The site on this DUF4476 domain-containing protein from Chitinophaga posed a problem of mixed chemistry. Its mostly helical surface offered greasy side chains, among them Met43, Trp94, Val105, Met106, Val109 and Leu110, interspersed with charged and polar ones such as Lys40, Asp102, Lys107 and Asn113. A binder had to cover the first group without burying the second unpartnered.

The target sequence was: MKKVVSIVPMLLLACTLSFAQDAKGLSFYGHYVTAQSMIKSAMKYSDPEKIALFLNEANRATMNAKAMFNTVKKKLTTKEANDMDLALDFLLNWSNKEYFEDQDVMKAVLWFNLNDTKQQKTIAKLLK

The starting design, a 78-residue minibinder with three helices, was: TIRDPLLRELAFAERLLARLAADEDEDEDEDEEDEEEDPETIYDEVRAAQKNPPADKAERREVKRYARIMIRSIKKFL

Structure prediction before any mutation:
């Protein structure tokens, strides 16, 4: 047990240090996808307690994504960075219960689909 | 909560496509990138066309493209 703990973690640590840039992009992506997923889940339920639970998780994930994005946005053009900042602001608004309840569902579905298509290319750049 | 409204929107968009289908061009709609399309514009144009279908061939083709985007978006979400 002791020897396995010493050798394997050290080798894994060395590998992970070489991925530091990729780790920031991957972390952003994870938070971004979580935020979207939680808002989409909230849209599918009618139970107010479940909706609130999903929106709280979406809010937390969005704030984490925004913080992580600031560490990686320099990889992007100004337009790409601005578009992602707008998308993150929309996710933050959508994670607010009062805002969420006031939205037209079809406009929301269009926004998520079209924004997801646009941001796939941006996210791919960040995962490079 | 949202399933019934989305099914209604899907049905409306599919009916609009059917009404405009008299065009029957080979619109072989390619997977055009819709990255720069504004969701508000798509929504508003399809709603307007449902009330007052365009007669112009080019406008009908564009409305059909918007309606397909809406249908695809709803189906992905459901």
């Amino acid at each position: 047990m002791k020897k396995v703990v010493s050798i394997v973690p050290m080798l894994l640590l060395a590998c992970t240090l070489s991925f530091a840039q990729d780790a920031k992009g991957l972390s952003f992506y994870g938070h971004y996808v979580t935020a979207q997923s939680m808002i989409k889940s909230a849209m599918k339920y009618s139970d107010p307690e479940k909706i609130a639970l999903f929106l709280n998780e979406a809010n937390r994930a969005t704030m984490n994504a925004k913080a992580m994005f600031n560490t990686v946005k320099k990889k992007l053009t100004t337009k790409e960075a601005n578009d992602m900042d707008l998308a993150l602001d929309f996710l933050l608004n959508w994670s607010n219960k009062e805002y969420f309840e006031d939205q037209d569902v079809m406009k929301a579905v269009l926004w998520f689909n079209l924004n997801d298509t646009k941001q796939q290319k941006t996210i791919a750049k960040l995962l490079k | 909560t949202i399933r019934d409204p989305l099914l209604r929107e899907l049905a409306f968009a599919e009916r609009l496509l059917a009404r405009l289908a008299a065009d029957e061009d080979e619109d072989e709609d390619e997977d055009e990138e819709d990255e720069e399309e504004d969701p508000e514009t798509i929504y508003d144009e399809v709603r307007a066309a449902q009330k007052n279908p365009p007669a112009d061939k080019a406008e009908r083709r564009e409305v059909k493209r918007y309606a397909r985007i809406m249908i695809r978006s709803i189906k992905k979400f459901l």

All the structures and binding effects described here were computed, and none was measured. Each mutant carried one swap in the binder and was compared with the template, the best design up to that point, which at first was the starting design.

With I74L in place, predicted binding was weaker than for the template. Ile74, on binder helix 3, had rested against the target's Met106, and the mutant could not be placed with confidence. Leucine is just as greasy but branches one carbon further out, so shape probably mattered here.

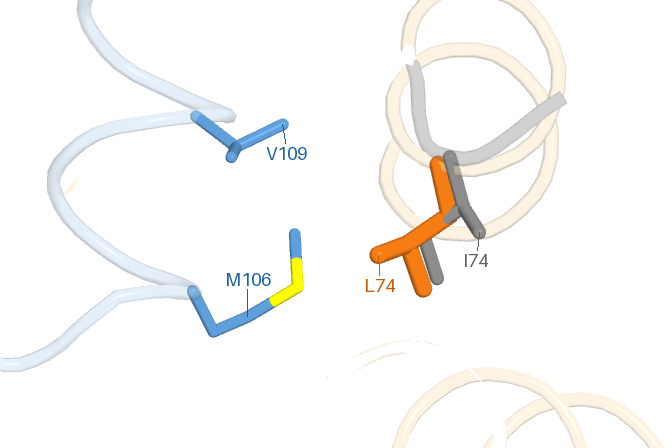
I74L beside target Met106 and Val109, with the old side chain in gray, the new one in orange and target residues in blue. Dashes in these pictures mark polar contacts in a single prediction; the text follows the consensus of the predictions, so the two can differ.

The model suggested that S73R lowered affinity. Ser73, also on helix 3, had lain against the target's Asn113 and hydrogen-bonded to it. Arginine can donate hydrogen bonds too, but it is far longer and may not have fitted. Without a reliable structure of the mutant, that remained an inference.

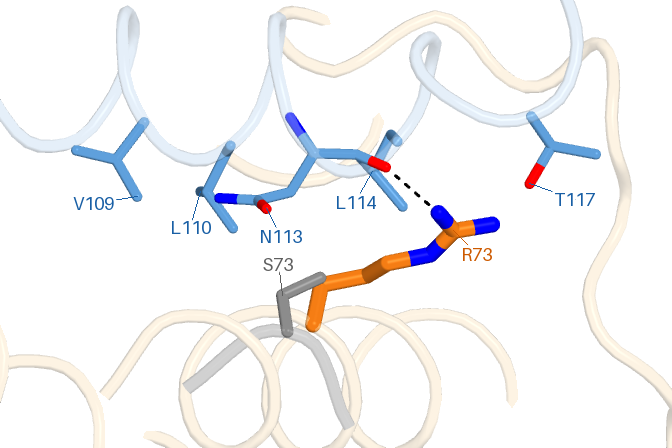
S73R with target Val109, Leu110, Asn113, Leu114 and Thr117.

When S73L went in, we saw looser predicted binding, again with an uncertain pose. Leucine might have suited the target's nearby Val109 and Leu110, but it has no hydroxyl to offer Asn113. Since a charged and a greasy replacement both fell short, the position seemed to prefer something small and polar.

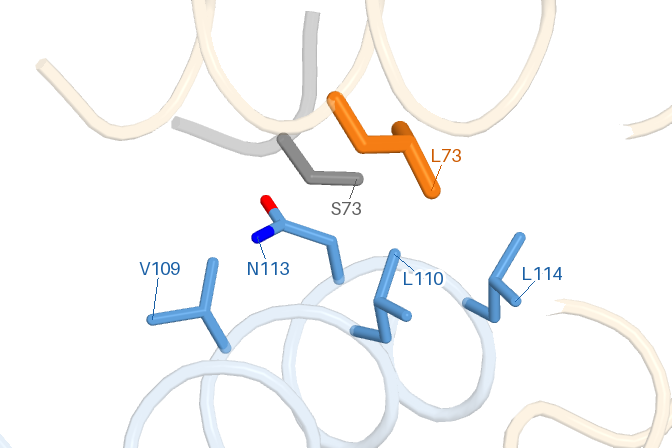
S73L with target Val109, Leu110, Asn113 and Leu114.

For L6I, the model returned impaired binding. Leu6, on binder helix 1, had sat on the target's Val105 and Val109, and the mutant gave no dependable pose. Isoleucine branches next to the backbone and is somewhat less comfortable in a helix, and either property could have disturbed the fit.

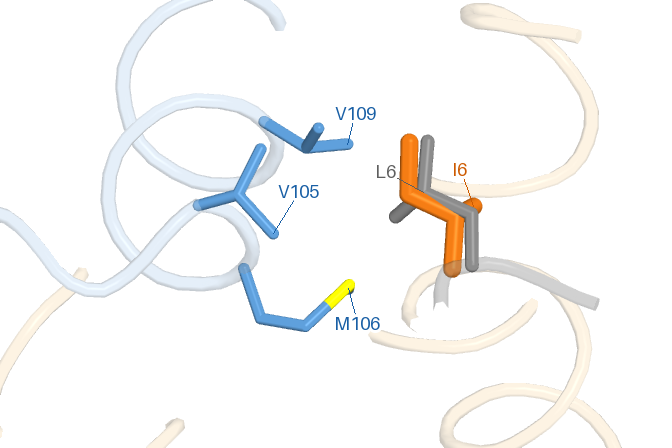
L6I with target Val105, Met106 and Val109.

With F77D, binding was predicted to be weaker. Phe77, near the end of helix 3, had touched the target's Lys40, Met43, Lys44 and Val109, with a backbone hydrogen bond to Lys44. The mutant's position was unresolved, but the neighboring lysines apparently could not compensate for trading a broad nonpolar ring for a short carboxylate.

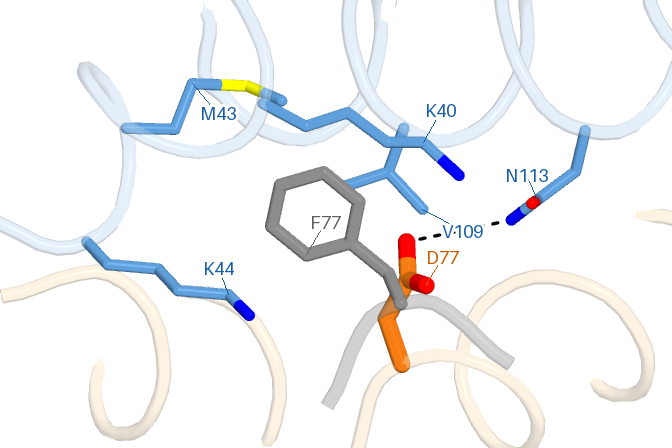
F77D with target Lys40, Met43, Lys44, Val109 and Asn113.

The model suggested that E9H left affinity much higher than before. On helix 1, Glu9 had touched only the target's Met106, whereas His9 met both Met106 and Asp102. The swap removed a negative charge near that aspartate and supplied a ring that could lie against the methionine, which plausibly explained the gain.

Binder neighbors engaged as well: Pro5 touched Asp102, Arg8 formed a salt bridge with it, and Leu6 reached Met106. Hydrogen bonds from binder Tyr43 to target Asp104 and from the Phe77 backbone to target Lys44 were lost. The E9H mutant became the template.

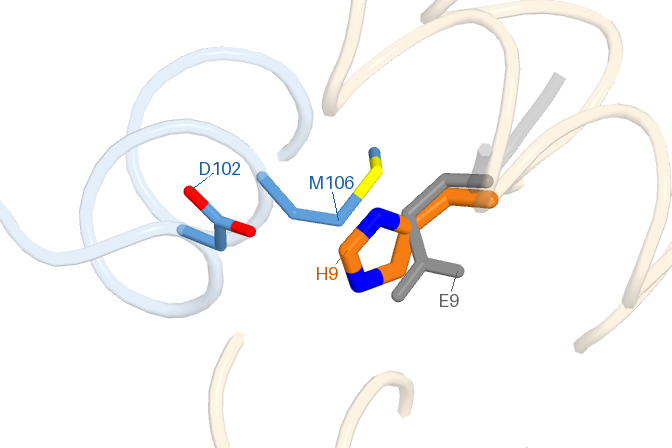
E9H with target Asp102 and Met106.

On introducing P39A, we saw tighter predicted binding. Pro39, at the start of binder helix 2, had contacted the target's Leu110, Trp111 and Leu114, and Ala39 kept the first two. The gains lay elsewhere, with binder Thr1 reaching target Leu55 and binder Ile2 reaching target Trp94 and Phe100. Meanwhile binder Leu6 left Met106, and binder Glu36 lost both a salt bridge to target Lys79 and an unfavorable approach to target Asp83.

Removing the rigid proline may have let the binder settle differently, bringing its N-terminus onto the aromatic residues. The template now carried E9H+P39A.

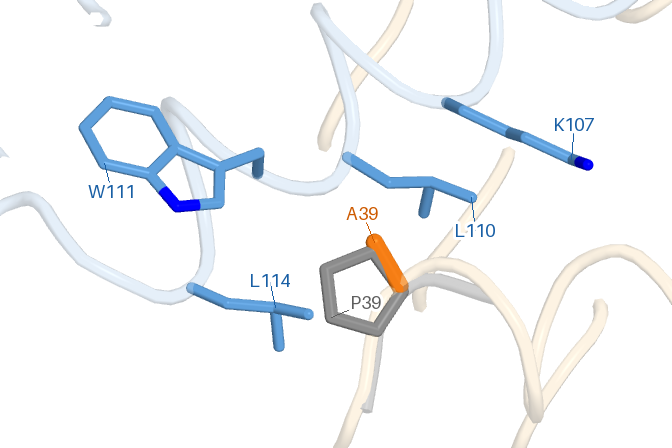
P39A with target Lys107, Leu110, Trp111 and Leu114, the old binder laid onto the new pose.

The computed result for I2P was impaired binding. Ile2, at the start of helix 1, had nestled among the target's Met43, Trp94, Phe100 and Val105, while proline touched only Ile51. Binder Thr1 moved from target Leu55 to Ile51, and binder Leu6 picked up Met43. Proline's compact ring seemed a poor substitute in that hydrophobic cluster.

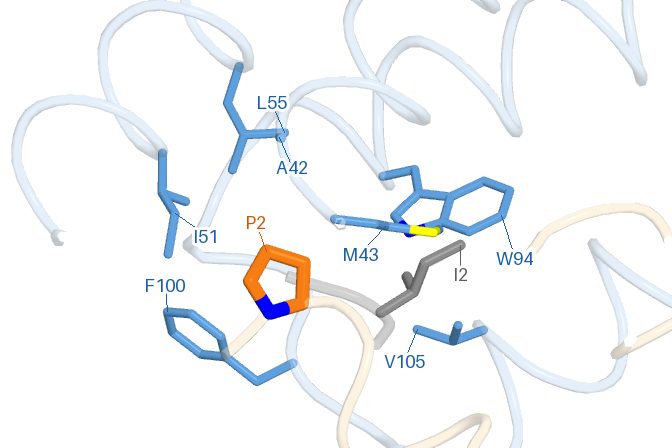
I2P with target Met43, Ile51, Leu55, Trp94, Phe100 and Val105.

With A55T in place, predicted binding was about the same as for the template. This position lay in a binder loop, and neither alanine nor threonine made a lasting contact with the target, so the new hydroxyl had little to change. The template kept its alanine.

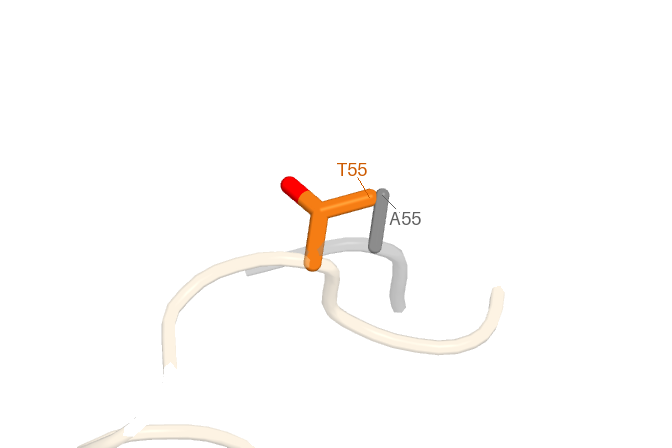
A55T, with no target residue close enough to be drawn.

The model suggested that E40N left affinity roughly where it was. On binder helix 2, Glu40 had leaned on the target's Lys107 and formed a salt bridge with it. Asparagine kept the contact and made a hydrogen bond instead, so a neutral polar partner seemed to serve this lysine about as well. The swap was not carried forward.

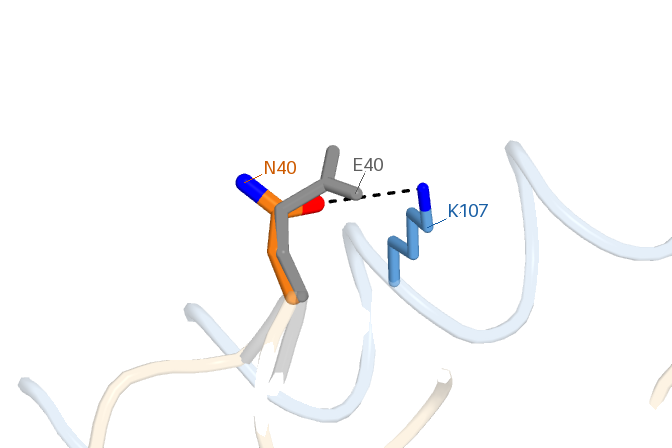
E40N with target Lys107.

When R8H was introduced, predicted binding loosened. Arg8, on helix 1, had paired with the target's Asp102, but the shorter, mostly neutral histidine found no stable partner. Binder Thr1 and Ile2 also lost their hold on target Leu55, Trp94 and Phe100. New contacts with the target's Lys44, Met106 and Asp104 evidently did not make up the difference.

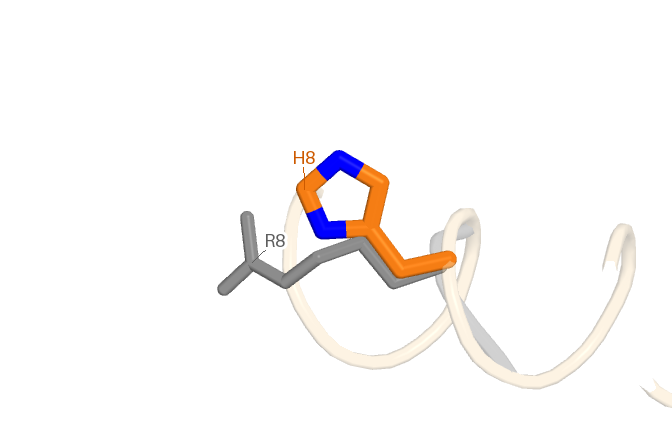
R8H, the old binder laid onto the new pose, with no target residue near enough to draw.

For K76A, the model gave severely impaired binding. In the template, Lys76 on helix 3 lay along the target's Asn113, hydrogen-bonded to it and formed a salt bridge with Asp116, while also making a backbone hydrogen bond with target Lys40. Alanine merely grazed Asn113, and binder Thr1 and Ile2 came away from target Leu55 and Trp94. The lysine's length and charge probably anchored this polar edge of the site.

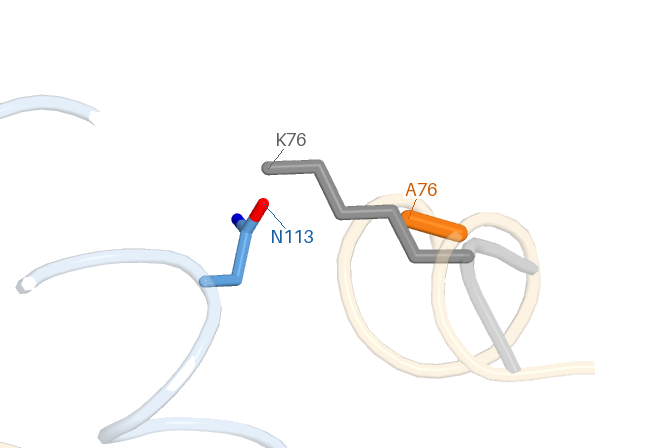
K76A with target Asn113, the old binder laid onto the new pose.

With H9N, predicted binding was far weaker than for the template. Asparagine kept the contact with the target's Met106 but lost the one with Asp102. The binder's N-terminus slipped too, with Thr1 leaving target Leu55, Ile2 leaving Trp94 and Arg3 losing its hydrogen bond to the backbone of Met43. Since asparagine is also uncharged, histidine's advantage seemed to go beyond removing the glutamate's charge, perhaps because its ring spanned both target residues.

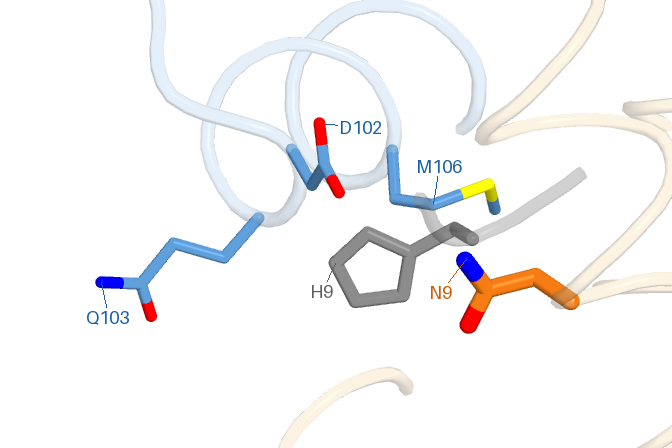
H9N with target Asp102, Gln103 and Met106.

The model suggested that F77E reduced affinity. In this template, Phe77 lay against the target's Trp94, Val109 and Phe112. Glutamate held on to Val109 and formed a salt bridge with target Lys40, but it lost both aromatic partners, and binder Ile2 left Trp94 and Phe100. Taken with F77D, this suggested that nonpolar packing was worth more here than an ion pair.

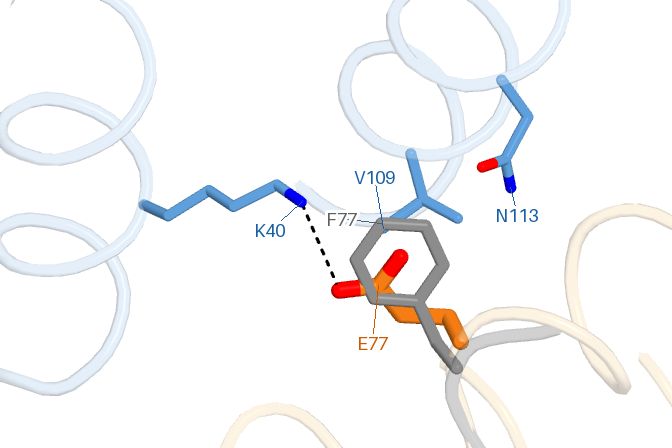
F77E with target Lys40, Val109 and Asn113, the old binder laid onto the new pose.

On introducing D38A, we saw much looser predicted binding. Asp38, in the binder loop just before helix 2, had only brushed the target's Leu114, and alanine made no persistent contact, so the local contacts did not explain the drop. An aspartate in such a place often caps the following helix. Losing a cap might have shifted the binder, whose Thr1 and Ile2 did leave target Leu55, Trp94 and Phe100.

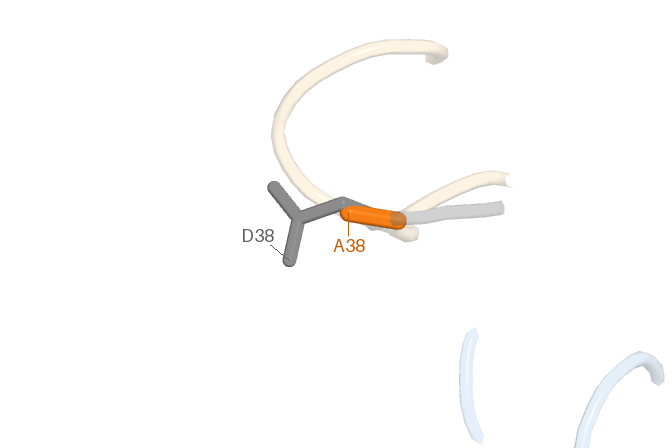
D38A, the old binder laid onto the new pose, with no target residue within drawing range.

The prediction for I42Y was greatly impaired binding. Ile42, on binder helix 2, had fitted against the target's Leu110 and Leu114, and tyrosine retained only Leu114. Further away, binder Thr1, Ile2 and Pro5 lost target Leu55, Trp94 and Val105, respectively. The long, rigid phenol was probably too bulky for this spot and displaced the binder.

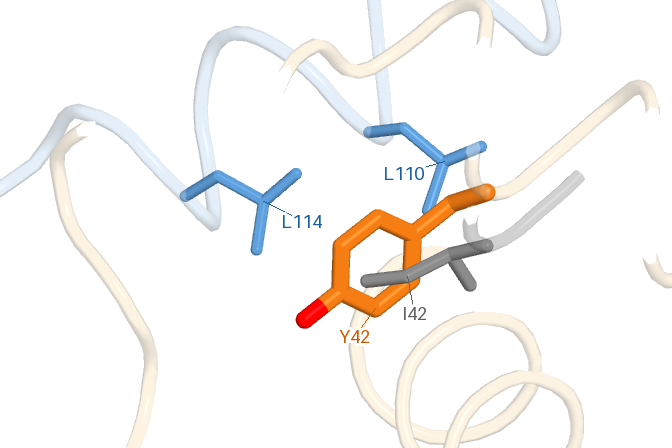
I42Y with target Leu110 and Leu114.

With R8K in place, computed binding was weaker. Lysine kept the positive charge but formed no lasting contact, so the salt bridge to the target's Asp102 went, with no other change evident. As histidine had also lost this partner, arginine's reach and its ability to hydrogen-bond to both carboxylate oxygens seemed to count for more than charge alone.

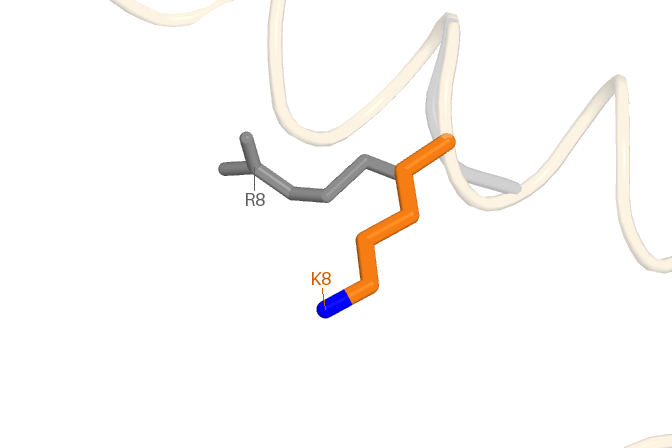
R8K, the old binder laid onto the new pose, with no target residue close enough to show.

The model suggested that Y43Q left affinity far lower. Tyr43, on binder helix 2, had spread across the target's Gln103, Met106 and Lys107, and the mutant could not be positioned reliably. The template no longer had this tyrosine's hydrogen bond to target Asp104, so the likelier loss was the ring's flat packing surface, which a flexible amide could not supply.

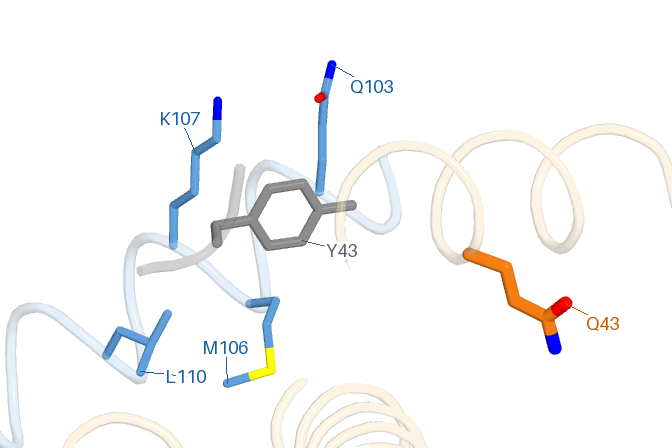
Y43Q with target Gln103, Met106, Lys107 and Leu110, the mutant laid onto the earlier design's pose.

When I2L went in, we saw looser predicted binding. Leucine still touched the target's Met43 and Val105, but it exchanged Trp94 and Phe100 for Lys44. Binder Thr1 also left target Leu55, and binder Arg3 lost its hold on Met43. Like proline, leucine missed the aromatic pair, which suggested that isoleucine's particular shape suited this position.

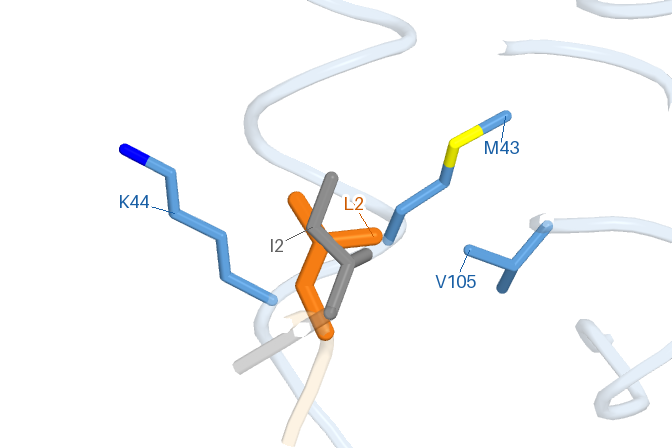
I2L with target Met43, Lys44 and Val105, the old binder laid onto the new pose.

The best design overall was E9H+P39A, which had a confidently modelled interface and was predicted to bind far better than the starting design. Its sequence was: TIRDPLLRHLAFAERLLARLAADEDEDEDEDEEDEEEDAETIYDEVRAAQKNPPADKAERREVKRYARIMIRSIKKFL

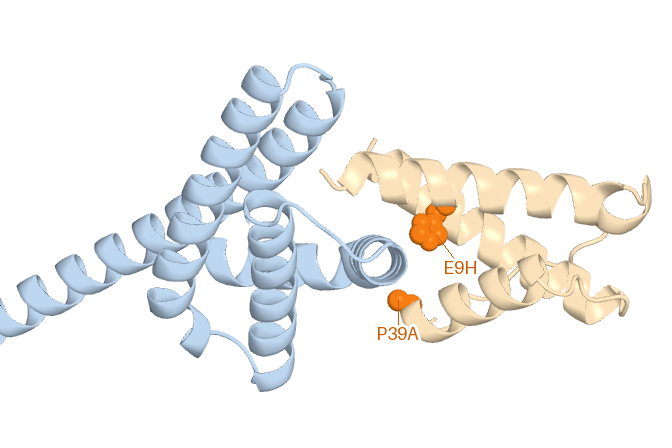
The whole final complex, with the target in pale blue, the binder in pale orange and the side chains that differ from the start as orange spheres.

For this target, the predictions favored closely fitted nonpolar side chains over the greasy core. On the binder, that meant Ile2 against Met43, Trp94 and Phe100, Leu6 on Val105 and Val109, Ile42 on Leu110 and Leu114, and Ile74 on Met106. Aromatic rings were preferred at binder position 43, over the target's Met106 and Lys107, and at 77, beside its Trp94 and Phe112. Alanine did better than proline at 39.

Around that core, the predictions favored binder Arg8 and His9 facing the target's Asp102, a small Ser73 at its Asn113, and a long, positive Lys76 reaching its Asn113 and Asp116. Binder Asp38 was worth keeping despite scant contact, whereas position 40 accepted a neutral amide and position 55 a threonine. The swaps to avoid were acids at 9 or 77, extra bulk at 42 or 73, shorter side chains at 8, 43 or 76, and even exchanges between leucine and isoleucine at 2, 6 and 74.